Stepwise mutation of a minibinder against a Sphingobacterium VOC family protein

The target is a VOC family protein from Sphingobacterium, or possibly one domain of it.

Target sequence: MIKLDPIIAVKDVLSSARWYEELFGLKNNHGGSNFAVLQDESGETVICLHEWGSHNHPSMTDPTILPGNGLILYFKTTDFESIRGKAEEMEVQIIQDTHRNTNYNRLEFSIKDLDGYYISITEYHNYQG

Starting minibinder sequence: HHHASPEEAEAMLAEMRAILAEMEALQRQLRKMGESEESRRILRRLERLMRRLQRDMAAAAKYGVFIPGILFFLMESAIDDVEKFIRAYQ

Predicted complex (target, then binder):
């Protein structure tokens, strides 16, 4: 069994945690001011936030590496309309507004988070080979 | 040169997790408070918990107990936050 616990570097962990909590309904039940674990309602880890530069972790201290280049955070949700409405309320930067993805026949839109990480949000679906 | 048994390792990890959970709860309380005699009492409790946690982490290294990476990041953050509160209260 393999499970991925993604950790992204952010400028302000508490601010980013509040942003993810408000937008996605995730919970910041474990963490402090330089590291946070964001969980779904079942208690599963969805994403972790690490303060940029803290504790000299090699992948998170090099100022020549642009954060998020080459990374897409792909969120599948059963609460698509609610999250889209939250994104509007929060005035989130919309990169691609809501459209139906013809490959999956599901609604999706794309945004950037507070640090510029690219996020794609789509209606929940299972891969159907 | 002596390594902890599996049972000893499990007990050490359980203690570290329990200390961390109490620290997290107290820190959430402290973030909501202005400076007061009660908040200083909470900070003194956090200082004691931090020292216990640091001792457990040192013992884990000494006896070859593996600390899961996410737990380690959480413990580092909790310790850093206690130190930040101490500085703010000076």
């Amino acid at each position: 069994m393999i499970k991925l616990d993604p950790i992204i570097a952010v400028k302000d962990v508490l601010s980013s945690a509040r942003w993810y909590e408000e937008l996605f309904g995730l919970k910041n039940n474990h963490g402090g001011s330089n590291f946070a674990v964001l969980q779904d309602e079942s208690g599963e880890t969805v994403i972790c936030l690490h303060e940029w530069g803290s504790h000299n972790h090699p992948s998170m201290t090099d100022p020549t590496i642009l954060p998020g280049n080459g990374l897409i955070l792909y969120f599948k949700t059963t609460d698509f309309e609610s999250i889209r409405g939250k994104a509007e309320e929060m005035e989130v930067q919309i990169i691609q507004d809501t459209h139906r993805n013809t490959n999956y026949n599901r609604l999706e839109f794309s945004i950037k988070d507070l640090d510029g990480y690219y996020i794609s949000i789509t209606e929940y679906h299972n891969y159907q080979g | 040169h002596h390594h902890a048994s599996p049972e000893e390792a499990e007990a050490m990890l359980a203690e570290m997790r329990a200390i961390l959970a109490e620290m997290e709860a107290l820190q959430r309380q402290l973030r909501k408070m202005g400076e007061s005699e009660e908040s200083r009492r909470i900070l003194r409790r956090l200082e004691r918990l931090m020292r216990r946690l640091q001792r457990d982490m040192a013992a884990a290294a000494k006896y070859g107990v593996f600390i899961p990476g996410i737990l380690f990041f959480l413990m580092e953050s909790a310790i850093d936050d206690v130190e930040k509160f101490i500085r703010a209260y000076q």

All structures and binding effects described here are predicted by computation, and none has been measured at the bench.

Step 1 makes R28H and F73K in the starting binder. R28, on helix 1, hydrogen bonds to the backbone of target N29, and F73, on helix 3, rests against target I7, F35 and H57. The predicted verdict is a large loss, so the starting design remains the current lead. The variant cannot be placed reliably on the target. A charge facing nonpolar side chains could be costly, as could shortening R28, but the effects are not separated.

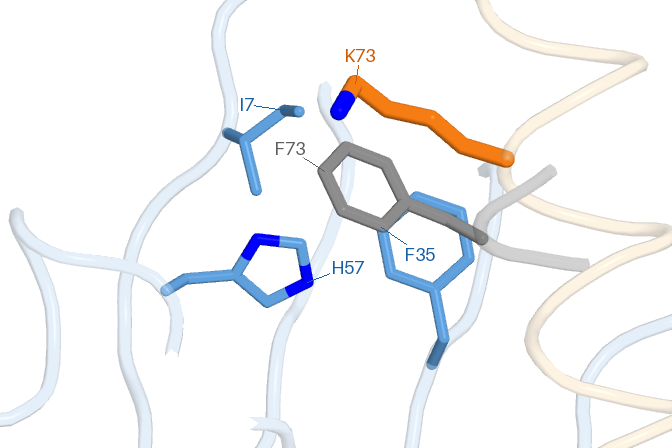
F73K beside target I7, F35 and H57, with the old side chain in gray, the new one in orange and target residues in blue. Throughout, dashed lines are the polar contacts of just the one model drawn; the text counts only contacts that most of the models share.

Step 2 pairs I70V with D81Y on helix 3. I70 touches target I7 and F35, while D81 lies against target G32 and hydrogen bonds to the backbone and side chain of target S33. Where these mutations are made, predicted affinity slips, and neither is kept. No dependable binding geometry emerges. Valine may cover less nonpolar surface, and tyrosine may fit poorly against the loop.

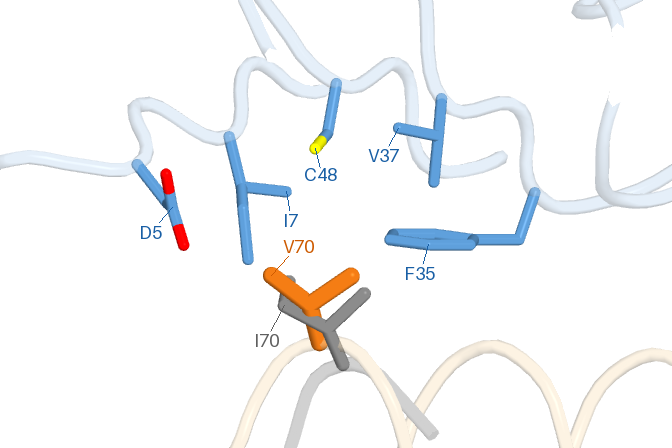
I70V near target I7, F35, V37 and C48.

Step 3 tries F73L alone, replacing the ring that meets target I7, F35 and H57. With F73L in place, modelled binding is about the same as for the current lead, which is retained. Leucine contacts only target F35, suggesting that the ring's wider reach is dispensable.

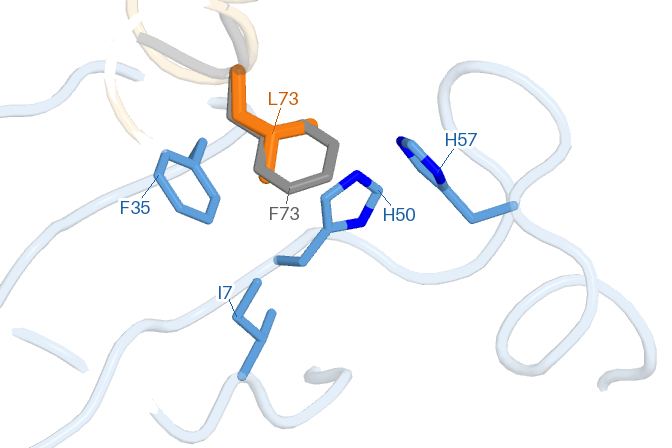
F73L near target I7, F35, H50 and H57.

Step 4 makes G34P in a binder loop, where the glycine has no persistent contact with the target. The variant is annotated as affinity-preserving in the prediction and is not adopted. Proline makes no lasting contact either, and the loop appears to tolerate its stiffer backbone.

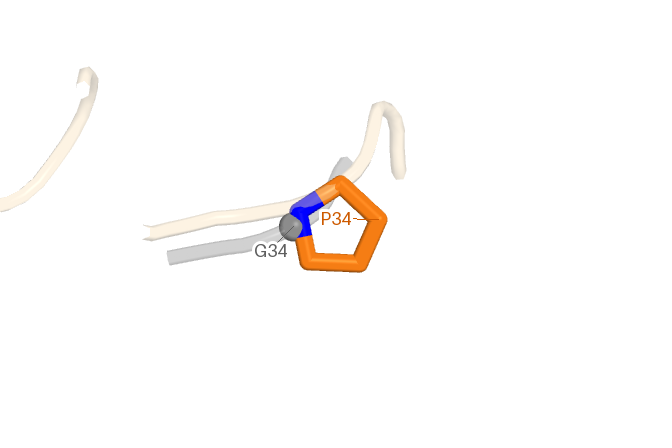
G34P in the binder, with no target residue near enough to draw.

Step 5 combines I70M and S77T on helix 3. I70 sits against target I7 and F35, and S77 touches target N34 and F35, hydrogen bonding to the former. Binding is expected to stay level with the current lead, and the pair is set aside. Methionine additionally reaches target D5 and C48, while threonine adds contact with target G31 and a hydrogen bond to the target N34 backbone. Extra contacts need not improve predicted binding, though the mutations could also offset each other.

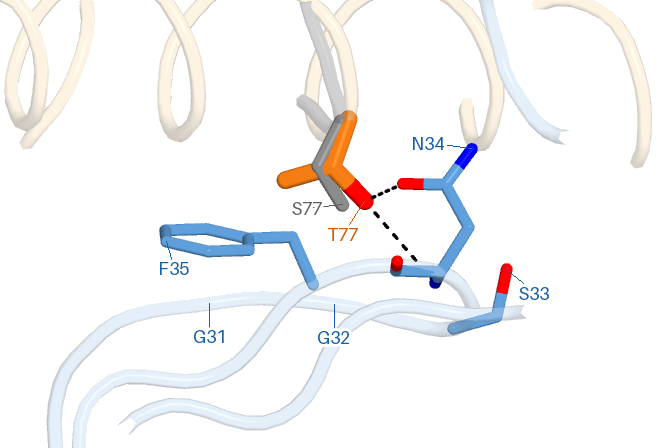
S77T beside target G31, G32, S33, N34 and F35.

Step 6 makes F73G and D80E. F73 covers target I7, F35 and H57, and D80, further along helix 3, hydrogen bonds to target N34 and H55. The variant is predicted to bind far less avidly than the current lead and is dropped. Its placement is uncertain. Glycine removes a nonpolar side chain and tends to destabilize helices, while glutamate may overshoot the partners of aspartate. Either could contribute.

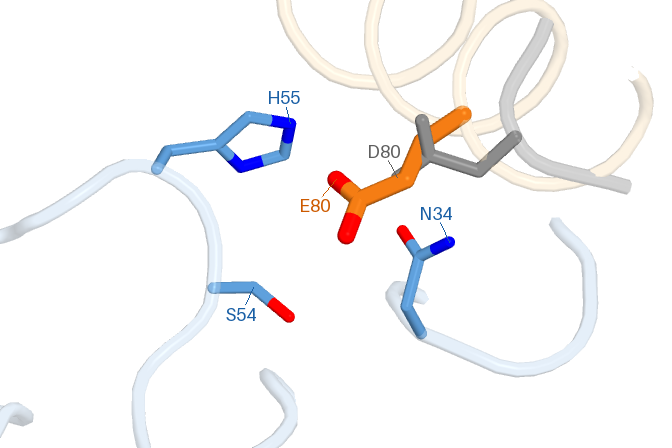
D80E near target N34, S54 and H55.

Step 7 joins F73L with E76R. F73 contacts target I7, F35 and H57, and E76, a helical turn away, leans on target H55. The computed verdict is a gain, and this variant becomes the current lead. L73 touches target F35, and R76 still meets target H55. Since F73L alone is neutral, E76R probably supplies the benefit. Its partner is unchanged, so the contacts do not show why, although arginine's length or positive charge may suit this spot.

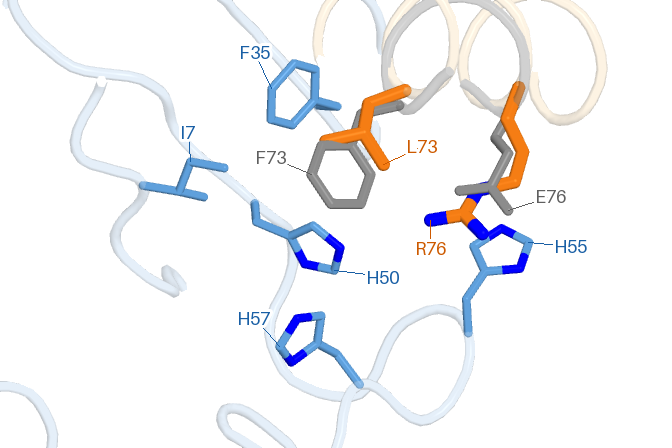
F73L and E76R with target I7, F35, H50, H55 and H57.

Step 8 tests L73R with D80Y. L73 rests on target F35, and D80 hydrogen bonds to target N34 and H55. Where both mutations are made, modelled affinity falls, and the current lead stands. R73 touches target I7 and F35, while Y80 lies against target N34 without the aspartate's hydrogen bonds. Binder D81 gains a bond to target N34, but binder S77 loses its bond to that residue's backbone, and binder K84 its bond to target S33. A disturbed polar network, a charge on nonpolar surface, or both may be responsible.

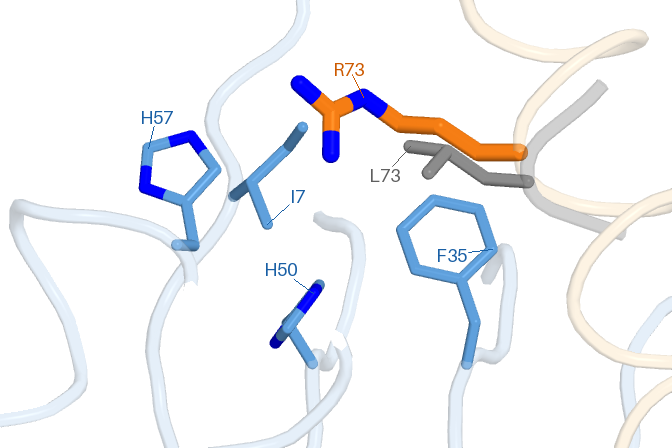
L73R near target I7, F35, H50 and H57.

Step 9 makes E24A on helix 1. E24 lies against target H30 and hydrogen bonds to it and to the backbone of target G31. With E24A in place, predicted binding is stronger than for the current lead, and the mutation is carried forward. Alanine gives up the hydrogen bonds but still touches target H30, now joined by binder L20 and A21. Binder L74 leaves that histidine, and binder I70 gains target V37. The small side chain seems to let helix 1 settle around target H30, which may be worth more than hydrogen bonds that compete with water.

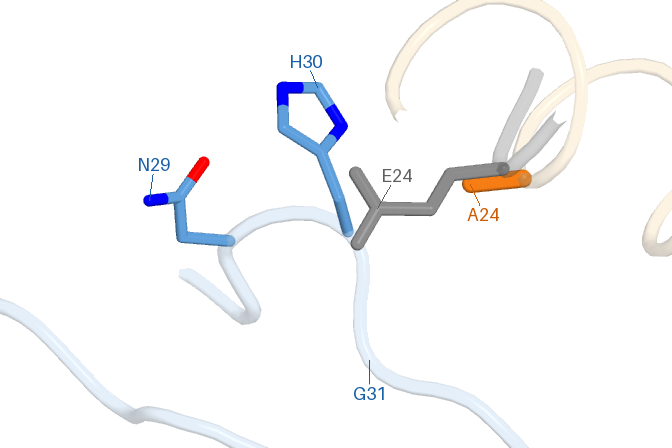
E24A beside target N29, H30 and G31.

Step 10 makes D81E, lengthening the residue that hydrogen bonds to the backbone and side chain of target S33. The prediction marks this variant as strongly affinity-lowering, and D81 stays. Glutamate keeps those bonds and touches target G32, and binder L74 returns to target H30. However, binder A21 loses target H30, binder I70 loses target F35, and binder S77 loses its bond to the target N34 backbone. Accommodating the extra methylene apparently shifts the rest of the interface.

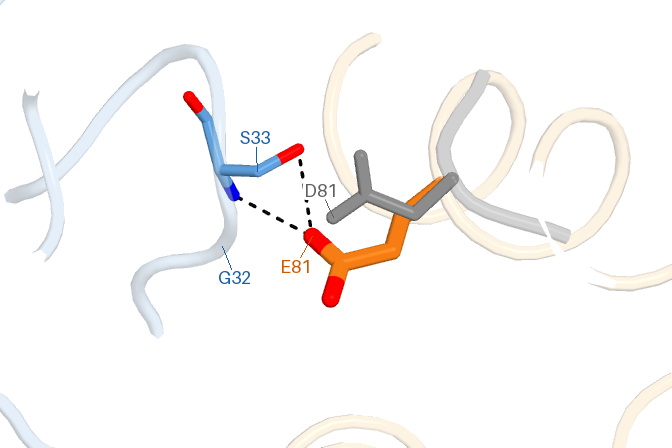
D81E beside target G32 and S33.

Step 11 combines A24Y and D80A. A24 touches target H30, and D80 hydrogen bonds to target N34 and H55. Once these are changed, binding is expected to decrease sharply relative to the current lead, so both are discarded. There is no trustworthy model of the complex. Tyrosine could crowd target H30, and the alanine side chain cannot hydrogen bond, but their shares of the loss are unknown.

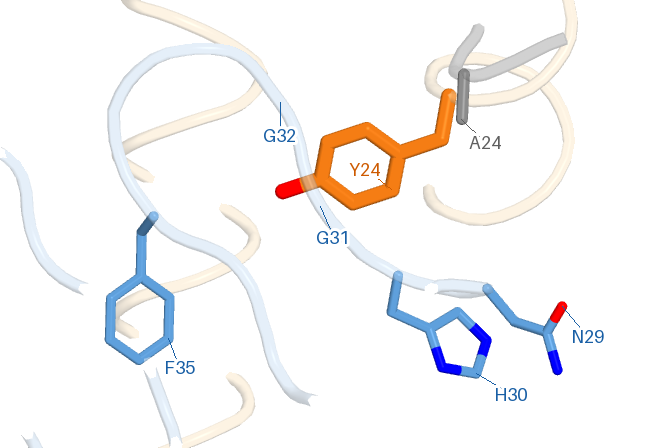
A24Y near target N29, H30, G31 and F35.

Step 12 makes L73V, at the leucine that contacts target F35. The variant is predicted to bind much less avidly than the current lead, which keeps its leucine. No clear bound arrangement is found. Valine is shorter and branches next to the backbone, so it may fail to reach target F35 or may weaken helix 3. Being nonpolar does not seem to be enough here.

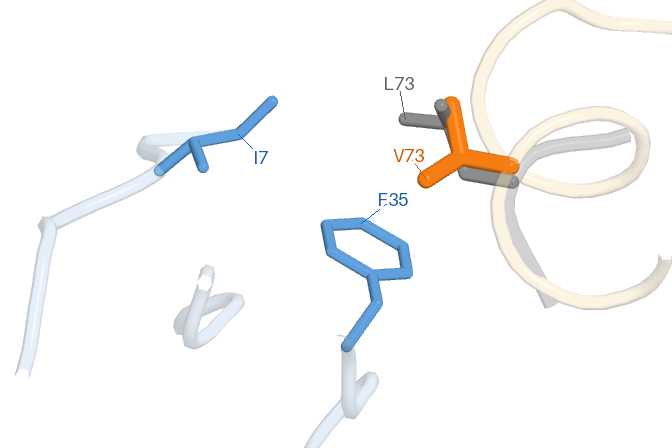
L73V near target I7 and F35.

Step 13 pairs A21R on helix 1 with L74V on helix 3. A21 touches target H30, and L74 lies over target F35 and V37. The predicted verdict is a loss, and the current lead is unchanged. R21 still meets target H30, while V74 touches target H30 and F35 but not V37. Reduced coverage of that strand is a plausible cause, though the bulk of arginine may also matter.

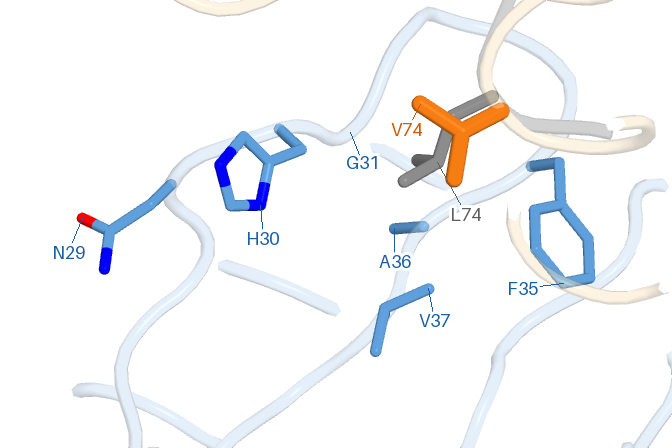
L74V near target H30, F35, A36 and V37.

Step 14 makes S77D. In the current lead, S77 hydrogen bonds to the backbone of target S33, N34 and F35 and to the N34 side chain, and it nestles against F35. Where S77D is made, computed affinity drops steeply, and serine is retained. The variant has no well-defined position on the target. A larger, charged group probably cannot replace a hydroxyl that both donates and accepts hydrogen bonds in such close quarters.

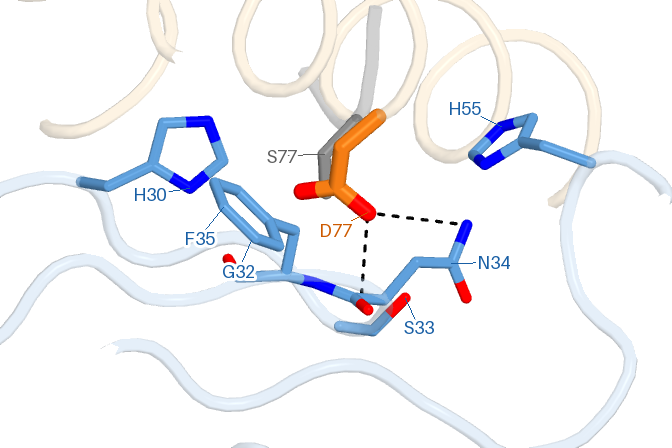
S77D beside target S33, N34, F35 and H55.

Step 15 combines Q27N on helix 1 with G69N on helix 3. Neither original residue is in sustained contact with the target. With both in place, predicted binding is stronger than for the current lead, and the variant takes over. Neither asparagine engages the target consistently, and binder K84 loses its hydrogen bond to target S33, so the contacts do not explain the gain. Replacing a glycine might steady helix 3, but neither mutation is tested alone.

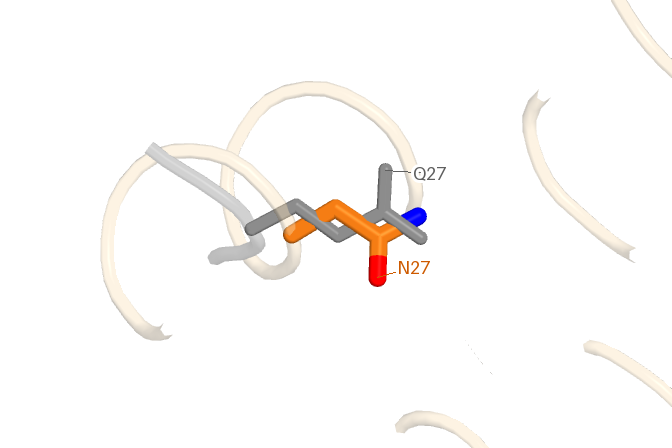
Q27N in the binder, with no target residue near enough to draw.

Step 16 makes A24E and R76N. A24 sits against target H30, and R76 against target H55. The variant is annotated as strongly affinity-lowering in the prediction and is not kept. E24 regains its hydrogen bonds to target H30 and G31, but binder L20 and A21 lose the histidine. N76 only grazes target H55, and binder R31 parts from target L14. Undoing step 9 likely accounts for some of the loss, and the shorter residue at 76 may add to it.

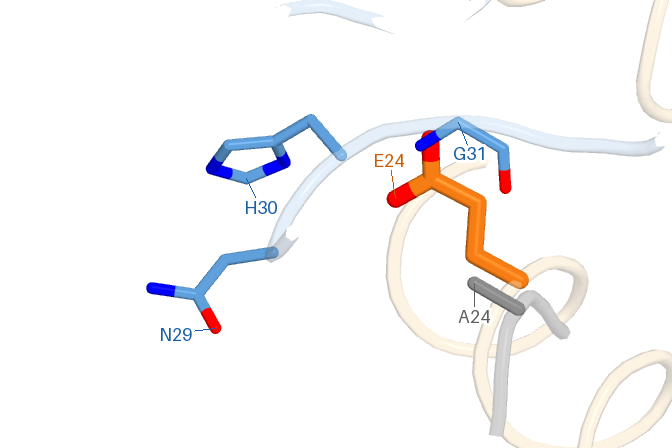
A24E beside target N29, H30 and G31.

The best design overall comes from step 15 and carries E24A, Q27N, G69N, F73L and E76R. It is predicted to bind far better than the starting design, and its interface is modelled with confidence.

Final sequence: HHHASPEEAEAMLAEMRAILAEMAALNRQLRKMGESEESRRILRRLERLMRRLQRDMAAAAKYGVFIPNILFLLMRSAIDDVEKFIRAYQ

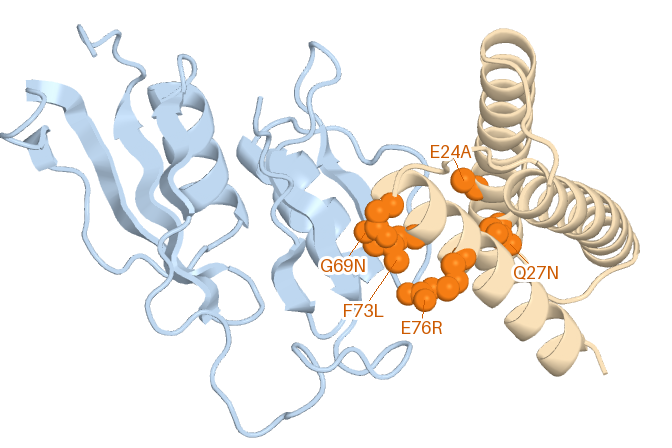
The final complex, with the target in pale blue, the binder in pale orange and the side chains that differ from the start as orange spheres.

The predictions favor a binder whose helix 3 covers target F35 and V37 with nonpolar side chains at 70, 73 and 74. Leucine and phenylalanine serve about equally at 73, whereas valine is strongly disfavored. Lysine, arginine or glycine at 73, and valine at 70 or 74, appear only in losing pairs, so the case against them is less direct.

Along target S33, N34 and H55, the predictions favor short polar binder residues: S77, D80 and D81. Aspartate at 77 and glutamate at 81 each cause a large predicted loss, while threonine at 77 is tolerated alongside I70M. Every variant replacing D80 fares worse, although each carries a second mutation. At 76, beside target H55, arginine is preferred to glutamate.

On helix 1, the predictions favor alanine at 24, which appears to let binder L20 and A21 join it against target H30, with binder R31 touching target L14. The binder's N27 and N69 are worth keeping as a pair, for reasons that remain unclear. The main things to avoid are long side chains at 24 and 81, even ones that make hydrogen bonds, an acid at 77, and too short a side chain at 73.